# A minibinder against a Streptosporangiales sigma factor

The starting design was a 72-residue minibinder with three helices and an acidic tail. It sat against a largely helical surface of its target, a sigma-70 family RNA polymerase sigma factor from Streptosporangiales. All structures and binding outcomes described here were computed, and none was measured.

Target sequence: MDTRSPEATRTEAERHVTALYQAHALSLARLALLMLGDSAAAQDVVQDAFLGLYRRWDKLADLGAAPAYLRSSVLNGCRTMLKQRSRVPFRAAEELLESAEAALIHTEEQRAVLAAVQRLPARQREALVLRYYLDMTEDQAAQAMGVSRGTVKSATSRAVAAVGRMLKEES

Starting design: SEAIQRLFRRAFRAALSGDGDDFRDWLRAMFAILKEEMPEEGEREARGLLRFIRRILRRIRGDDDDDDDDDD

Here is the predicted structure of the unmutated complex.
Amino acid sequence: MDTRSPEATRTEAERHVTALYQAHALSLARLALLMLGDSAAAQDVVQDAFLGLYRRWDKLADLGAAPAYLRSSVLNGCRTMLKQRSRVPFRAAEELLESAEAALIHTEEQRAVLAAVQRLPARQREALVLRYYLDMTEDQAAQAMGVSRGTVKSATSRAVAAVGRMLKEES
Amino acid sequence: SEAIQRLFRRAFRAALSGDGDDFRDWLRAMFAILKEEMPEEGEREARGLLRFIRRILRRIRGDDDDDDDDDD
């Protein structure tokens, strides 16, 4: 029956949001980086998502909803940034990789795939990333993108075809 | 670690006060610390990125066209 003090509630929210940051910030930042091609912008989008989660903590139905909320917030933030840009900076694949990733992703073909993904139209890029990077089903990706399953299926297929064409043009 | 927890608390306070430059500086510090203190997470993310690339290449080559468990 205890009505908790505002300080105890804030401390609990800070503890949970900190744990979620430790669990998810790196993966969310990689997701945003794949969408934006800009590490500073990716970090900004992720941090804004966590601030939003903290501010809305007492409205959250349960802790199980937090990862989905964060992912949606990051994707929405990415879409907003892409709308505000007249031109997306083109970056070499090496600028997108951390040192551990560079050790694993070292063939010319593998790096060309990353560069090609950055050239995709935004919807195709998002569908591809959600489906193949996050292992979402078509239903899950459709829900995350706010489009139909058919739209996800066609965007993914077009994304793969476009990457394939870009790789052939480079050879 | 306790250093990460202190930085989070400062970042949240800065964010709520609306100090944008201070907020971004704290965020950069926290992200760098997470990478250093959680090397297994960084390695897992690297393997995940490689898997993403390989999956795209398989689809381009036509080697694995059964990656549509979306008919449910």

Binder helices 1 and 2 lay on the target's N-terminal part, with Phe8 against target Thr18 and Tyr21, Phe12 against Val17 and Tyr54, and Phe31 around Leu26. Helix 3 set Leu49, Phe52, Ile53 and Ile56 into a hydrophobic surface that included target Leu34, Val113, Leu114, Leu128 and Tyr133. Below, mutations are always in the binder, and the residues they touch belong to the target. Each variant was built on the best design so far, the incumbent, and compared with it.

## Helices 2 and 3

The first variant changed leucine 27 to glutamine, phenylalanine 31 to tyrosine and lysine 35 to arginine. Leu27 had touched Gln47, Phe31 had covered Ala25, Leu26, Ala29 and Gln43, and Lys35 had formed a salt bridge with Glu98. The set was worth a look because it did not move predicted binding. Gln27 added Gln43, Tyr31 lost Ala25, and Arg35 met Glu98 without the bridge. Small gains and losses may have cancelled.

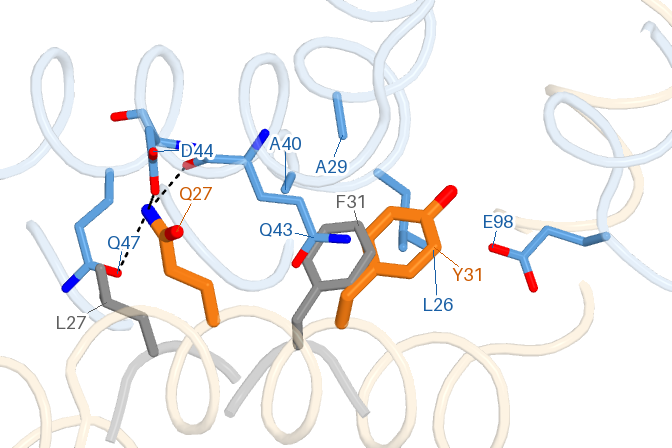
Phenylalanine 31 to tyrosine and leucine 27 to glutamine near target Leu26, Gln43 and Gln47, with old side chains gray, new ones orange and target residues blue. Only one of the repeated predictions is pictured each time, with dashes for its possible hydrogen bonds; the text counts only contacts that most of the models share.

Next came arginine 54 to glutamine and arginine 61 to lysine. Arg54 had grazed Gln110, and Arg61 had paired with Glu109. Judged against the incumbent, the modelled hold was neither firmer nor looser. Gln54 made no lasting contact and Lys61 kept the salt bridge, so little had changed at the interface.

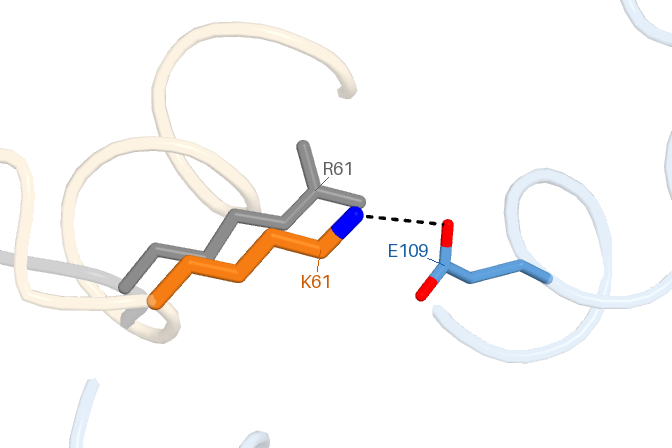
Arginine 61 to lysine beside target Glu109.

Another variant combined arginine 24 to valine, leucine 49 to tyrosine and arginine 55 to alanine. Arg24 had brushed Asp44, and Leu49 had rested on Leu34, Ile105, Leu114 and Tyr133. Arg55 had lain on Tyr132, paired with Asp135 and hydrogen-bonded to the Arg131 backbone. Predicted binding was worse than the incumbent's. Val24 met Gln47 and Tyr49 bonded to the Arg30 backbone, but Ala55 kept only Tyr132, and binder Glu45 lost its hydrogen bond to Tyr133. The lost polar contacts were a plausible cause, though no mutation was tested alone.

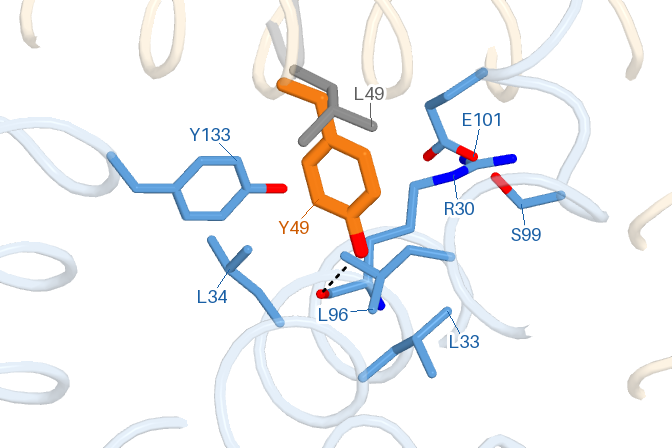
Leucine 49 to tyrosine among target Arg30, Leu34, Leu96 and Tyr133.

## Helix 1 and the tail

Phenylalanine 8 to leucine was paired with arginine 9 to asparagine. Phe8 had lain on Thr18 and Tyr21, while Arg9 had no consistent partner. Predicted affinity was essentially unaltered. Leu8 kept Thr18 but lost Tyr21, and Asn9 just reached Glu14. The ring at position 8 seemed dispensable in this setting.

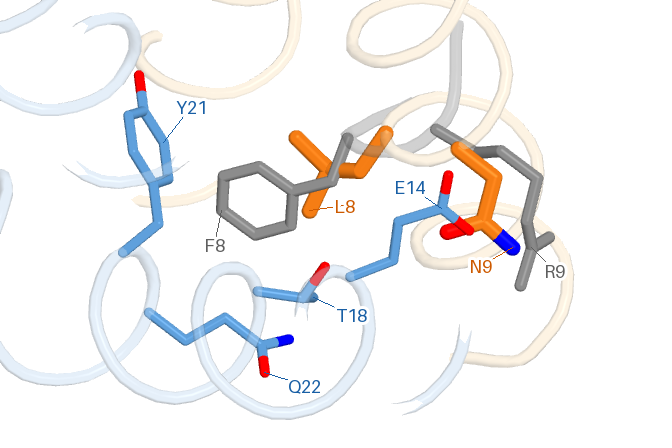
Phenylalanine 8 to leucine and arginine 9 to asparagine near target Glu14, Thr18 and Tyr21.

Alanine 15 to aspartate came with aspartate 69 to tryptophan. Ala15 had skimmed target Leu51 and Arg55, and Asp69, in the tail, had skimmed Arg131. With these mutations engineered in, the target was expected to find the binder an unchanged partner. Asp15 paired with target Arg55, and Trp69 found no stable contact. The new salt bridge may only have repaid the cost of drawing its charges out of water.

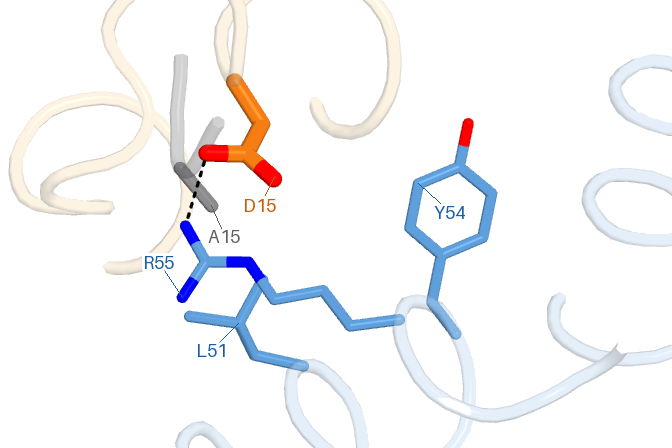
Alanine 15 to aspartate near target Leu51, Tyr54 and Arg55.

## Helices 1 and 2 with position 49

The next variant carried leucine 16 to arginine, arginine 24 to lysine and leucine 49 to tyrosine. Leu16 and Arg24 had made only glancing contact with Tyr54 and Asp44 respectively, while Leu49 had sat among Leu34, Ile105, Leu114 and Tyr133. This combination merited a look because it improved predicted binding, and it became the incumbent.

Arg16 paired with Glu14, despite lying near the like-charged Arg10, and Lys24 bridged to Asp44 and Asp48. Tyr49 hydrogen-bonded to the Arg30 backbone and extended its packing to Leu96. Tyrosine plausibly suited a greasy pocket with a backbone partner at its edge. It had also appeared in the earlier losing variant, however, so the accompanying mutations mattered.

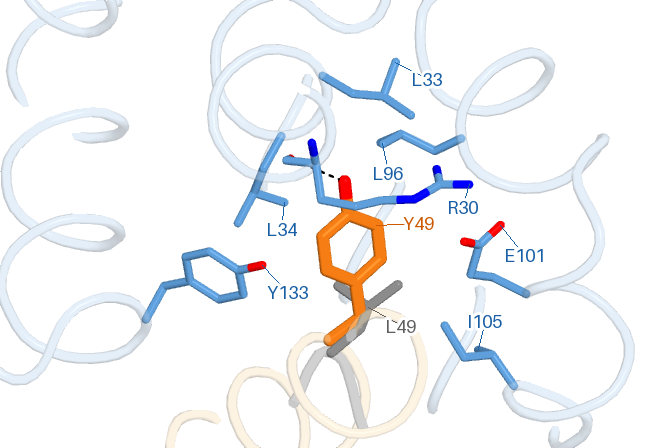
Leucine 49 to tyrosine with target Arg30, Leu34, Leu96, Ile105 and Tyr133.

Phenylalanine 12 to arginine, phenylalanine 31 to arginine and tyrosine 49 to valine followed. Phe12 had covered Glu14, Val17 and Tyr54, Phe31 the patch around Leu26, and Tyr49 the pocket beside Arg30. Against the incumbent, the computed hold was far looser. Arg12 kept only Glu14, Arg31 kept only Gln43, and Val49 touched Arg30 and Leu114 with no hydrogen bond. Stripping aromatic packing from every helix probably explained the drop, though the shares could not be separated.

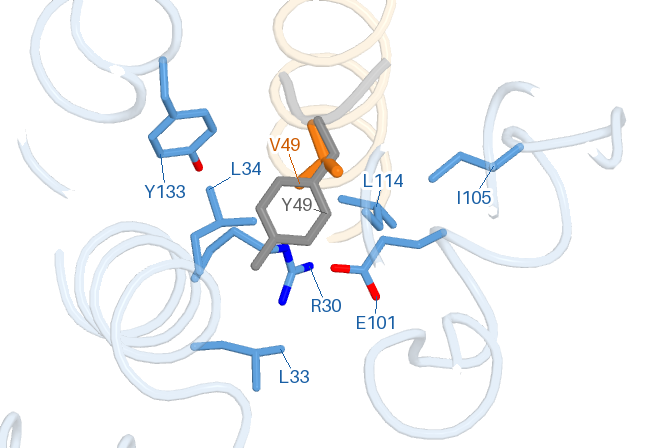
Tyrosine 49 to valine among target Arg30, Leu34, Leu114 and Tyr133.

## The surfaces around target Tyr21 and Val113

Leucine 27 to methionine was tried with isoleucine 53 to alanine. Leu27 had touched Tyr21 and Gln47, and Ile53 had touched Ile105, Gln110, Val113 and Leu114. Modelled binding was better than the incumbent's, and both mutations were carried forward. Met27 kept the same partners and Ala53 lost Ile105, while binder Phe8 gained Gln22 and binder Leu50 gained His106. A smaller side chain may have let helix 3 settle, but the contacts did not clearly explain the gain.

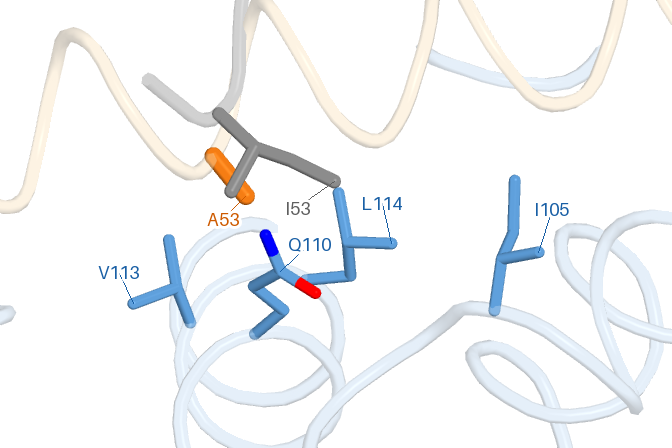
Isoleucine 53 to alanine against target Ile105, Gln110, Val113 and Leu114.

Then came methionine 30 to alanine and isoleucine 56 to valine. Met30 had leaned on Tyr21, and Ile56 on Val113 and Leu128. Predicted affinity was improved, making this the incumbent. Ala30 fell out of contact and Val56 retained its partners, while binder Phe31 reached Tyr21 and binder Ile60 reached Val160. Trimming bulk may have allowed neighbouring residues to fit more closely.

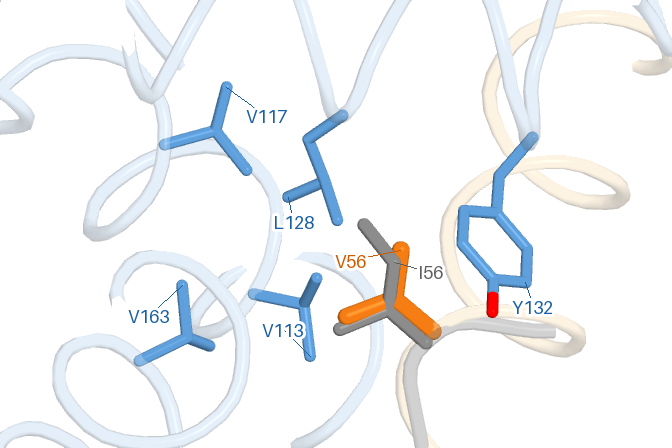
Isoleucine 56 to valine near target Val113, Val117 and Leu128.

A further variant changed methionine 27 to tyrosine, phenylalanine 52 to isoleucine and alanine 53 to isoleucine. Met27 had touched Tyr21 and Gln47, and Ala53 had faced Gln110, Val113 and Leu114. Phe52 had nestled among Leu34, Leu114, Val117, Leu128, Val129, Tyr132 and Tyr133. With these mutations, the target was predicted to find the binder a far looser partner. Tyr27 added Val46 and Phe50, and Ile53 regained Ile105, but Ile52 held only Leu128, Tyr132 and Tyr133. An underfilled pocket at position 52 was a likely cause, although the added bulk elsewhere could have contributed.

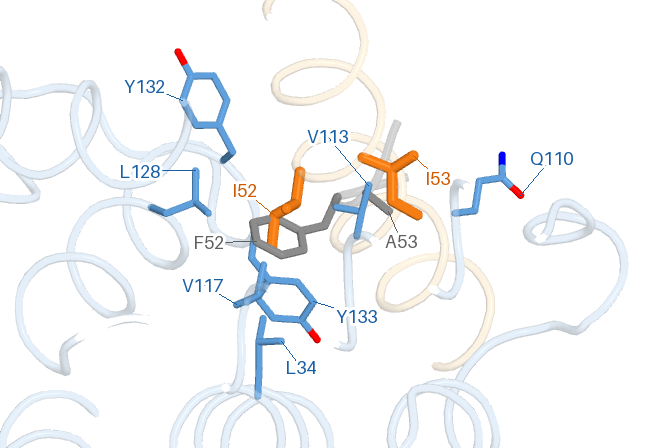
Phenylalanine 52 to isoleucine and alanine 53 to isoleucine among target Leu34, Val113, Leu128 and Tyr133.

## Helix 3 and the N-terminal contact patch

Arginine 16 to aspartate was combined with leucine 50 to tyrosine and arginine 54 to tyrosine. Arg16 had paired with Glu14, Leu50 had touched Leu97, Ile105, His106 and Gln110, and Arg54 had grazed Gln110. The variant was of interest because predicted binding stayed about level. Asp16 paired with Arg10 but now lay near Glu14. Tyr50 shifted toward Ala100, Arg111 and Leu114, and Tyr54 stayed marginal. With both target charges near position 16, either binder charge probably met a mix of attraction and repulsion.

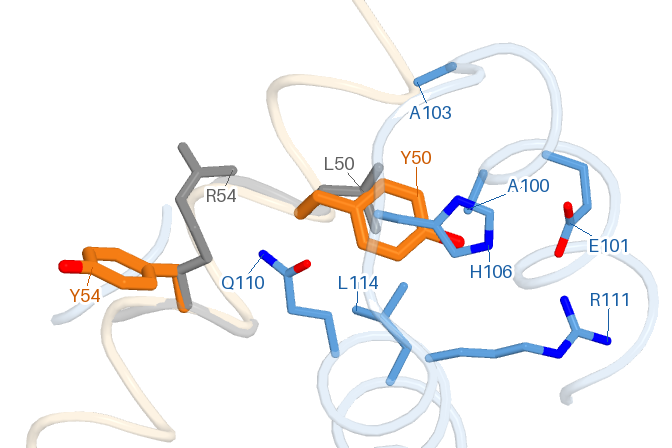
Leucine 50 to tyrosine and arginine 54 to tyrosine near target His106, Gln110 and Leu114.

Phenylalanine 12 to proline came with tyrosine 49 to arginine. Phe12 had lain on Glu14, Val17 and Tyr54, and Tyr49 on Arg30, Leu33, Leu34, Leu96, Leu114 and Tyr133. Judged against the incumbent, the predicted grip was much looser. Pro12 lost Val17, and Arg49 kept only Leu96, bonding to its backbone. Proline may have disturbed helix 1, and a charged side chain probably suited the leucine-lined pocket poorly.

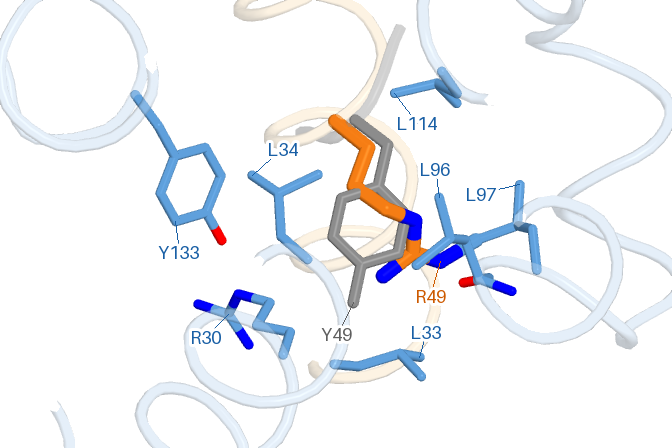
Tyrosine 49 to arginine among target Arg30, Leu33, Leu34 and Leu96.

Glutamate 43 to arginine was paired with leucine 57 to alanine. Glu43 had touched Glu101, and Leu57 had rested on Glu109 and Val113. Computed binding was on par with the incumbent's. Arg43 formed a salt bridge with Glu101, while Ala57 scarcely reached its former partners. Either the effects offset each other or neither position mattered much.

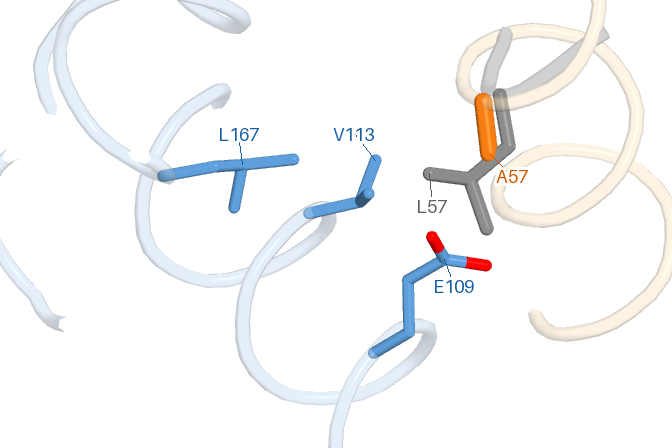
Leucine 57 to alanine near target Glu109, Val113 and Leu167.

Methionine 27 to tyrosine returned, now with phenylalanine 52 to valine. Met27 had met Tyr21 and Gln47, and Phe52 had filled the pocket lined by Leu34, Val117 and Leu128. Predicted affinity was severely compromised. Val52 touched only Tyr132 and Tyr133, again suggesting that the pocket needed a large side chain. Yet both variants that shrank position 52 also put Tyr27 against Val46 and Phe50 and lost the bridge from binder Lys24 to Asp44, so the tyrosine could have shared the blame.

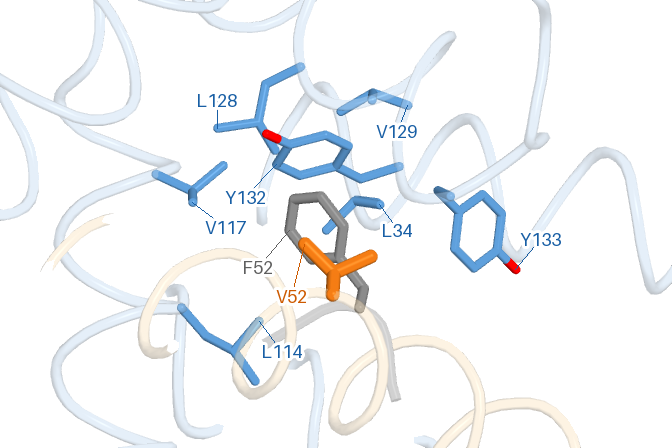
Phenylalanine 52 to valine among target Leu34, Val117, Leu128, Tyr132 and Tyr133.

Lysine 24 to valine was tried with glutamate 45 to glutamine. Lys24 had bridged to Asp44 and Asp48 and touched Gln47, and Glu45 had lain against Arg30. With both built in, the target was expected to find the binder much the same partner. Val24 kept only Gln47, while Gln45 added hydrogen bonds to the Glu95 and Leu96 backbone. Those bonds may have compensated, or the salt bridges may have been worth little.

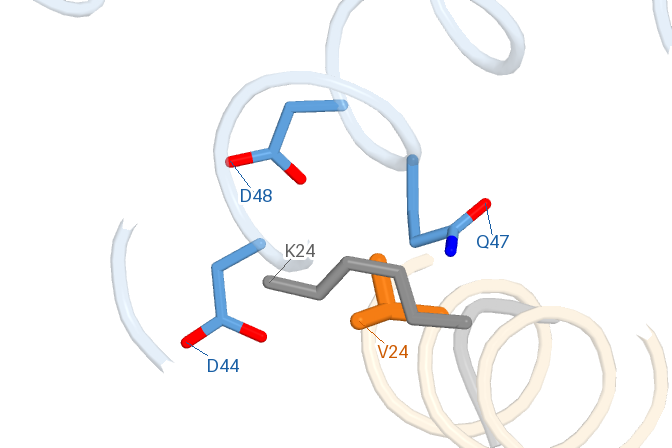
Lysine 24 to valine beside target Asp44, Gln47 and Asp48.

## The whole interface

The best design carried leucine 16 to arginine, arginine 24 to lysine, leucine 27 to methionine, methionine 30 to alanine, leucine 49 to tyrosine, isoleucine 53 to alanine and isoleucine 56 to valine. Its predicted binding was far better than the starting design's, and its interface was modelled with confidence.

Final design: SEAIQRLFRRAFRAARSGDGDDFKDWMRAAFAILKEEMPEEGEREARGYLRFARRVLRRIRGDDDDDDDDDD

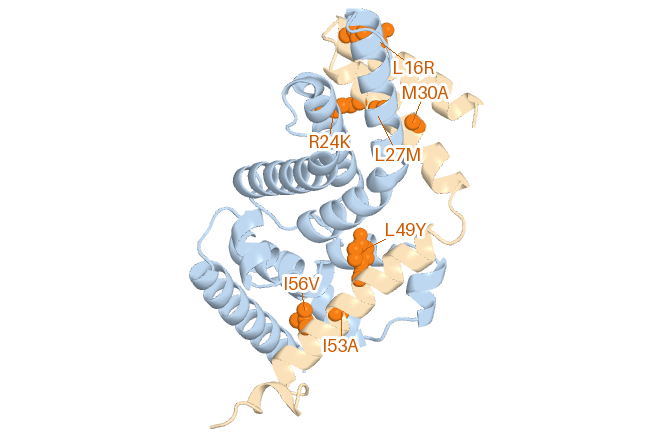
The whole final complex, with the target pale blue, the binder pale orange and side chains that differ from the start as orange spheres.

The predictions favored aromatic anchors on binder helix 3: Tyr49, packed among target leucines and bonded to the Arg30 backbone, and Phe52, filling the pocket around target Val117 and Leu128. They also favored keeping binder Phe12 and Phe31 on the target's N-terminal helices, and binder Arg55 beside target Asp135. Small residues did well near the anchors, namely Ala30, Ala53 and Val56, together with a flexible Met27. Because mutations came in groups, each of these assignments remained an inference.

Binder positions 16, 24, 43, 54 and 61 tolerated substitution, and extra salt bridges did not reliably raise predicted affinity. The changes to avoid were those common to the largest predicted losses, in which aromatic anchors gave way to smaller aliphatic residues, arginine or proline. Tyrosine at position 27 also remained suspect.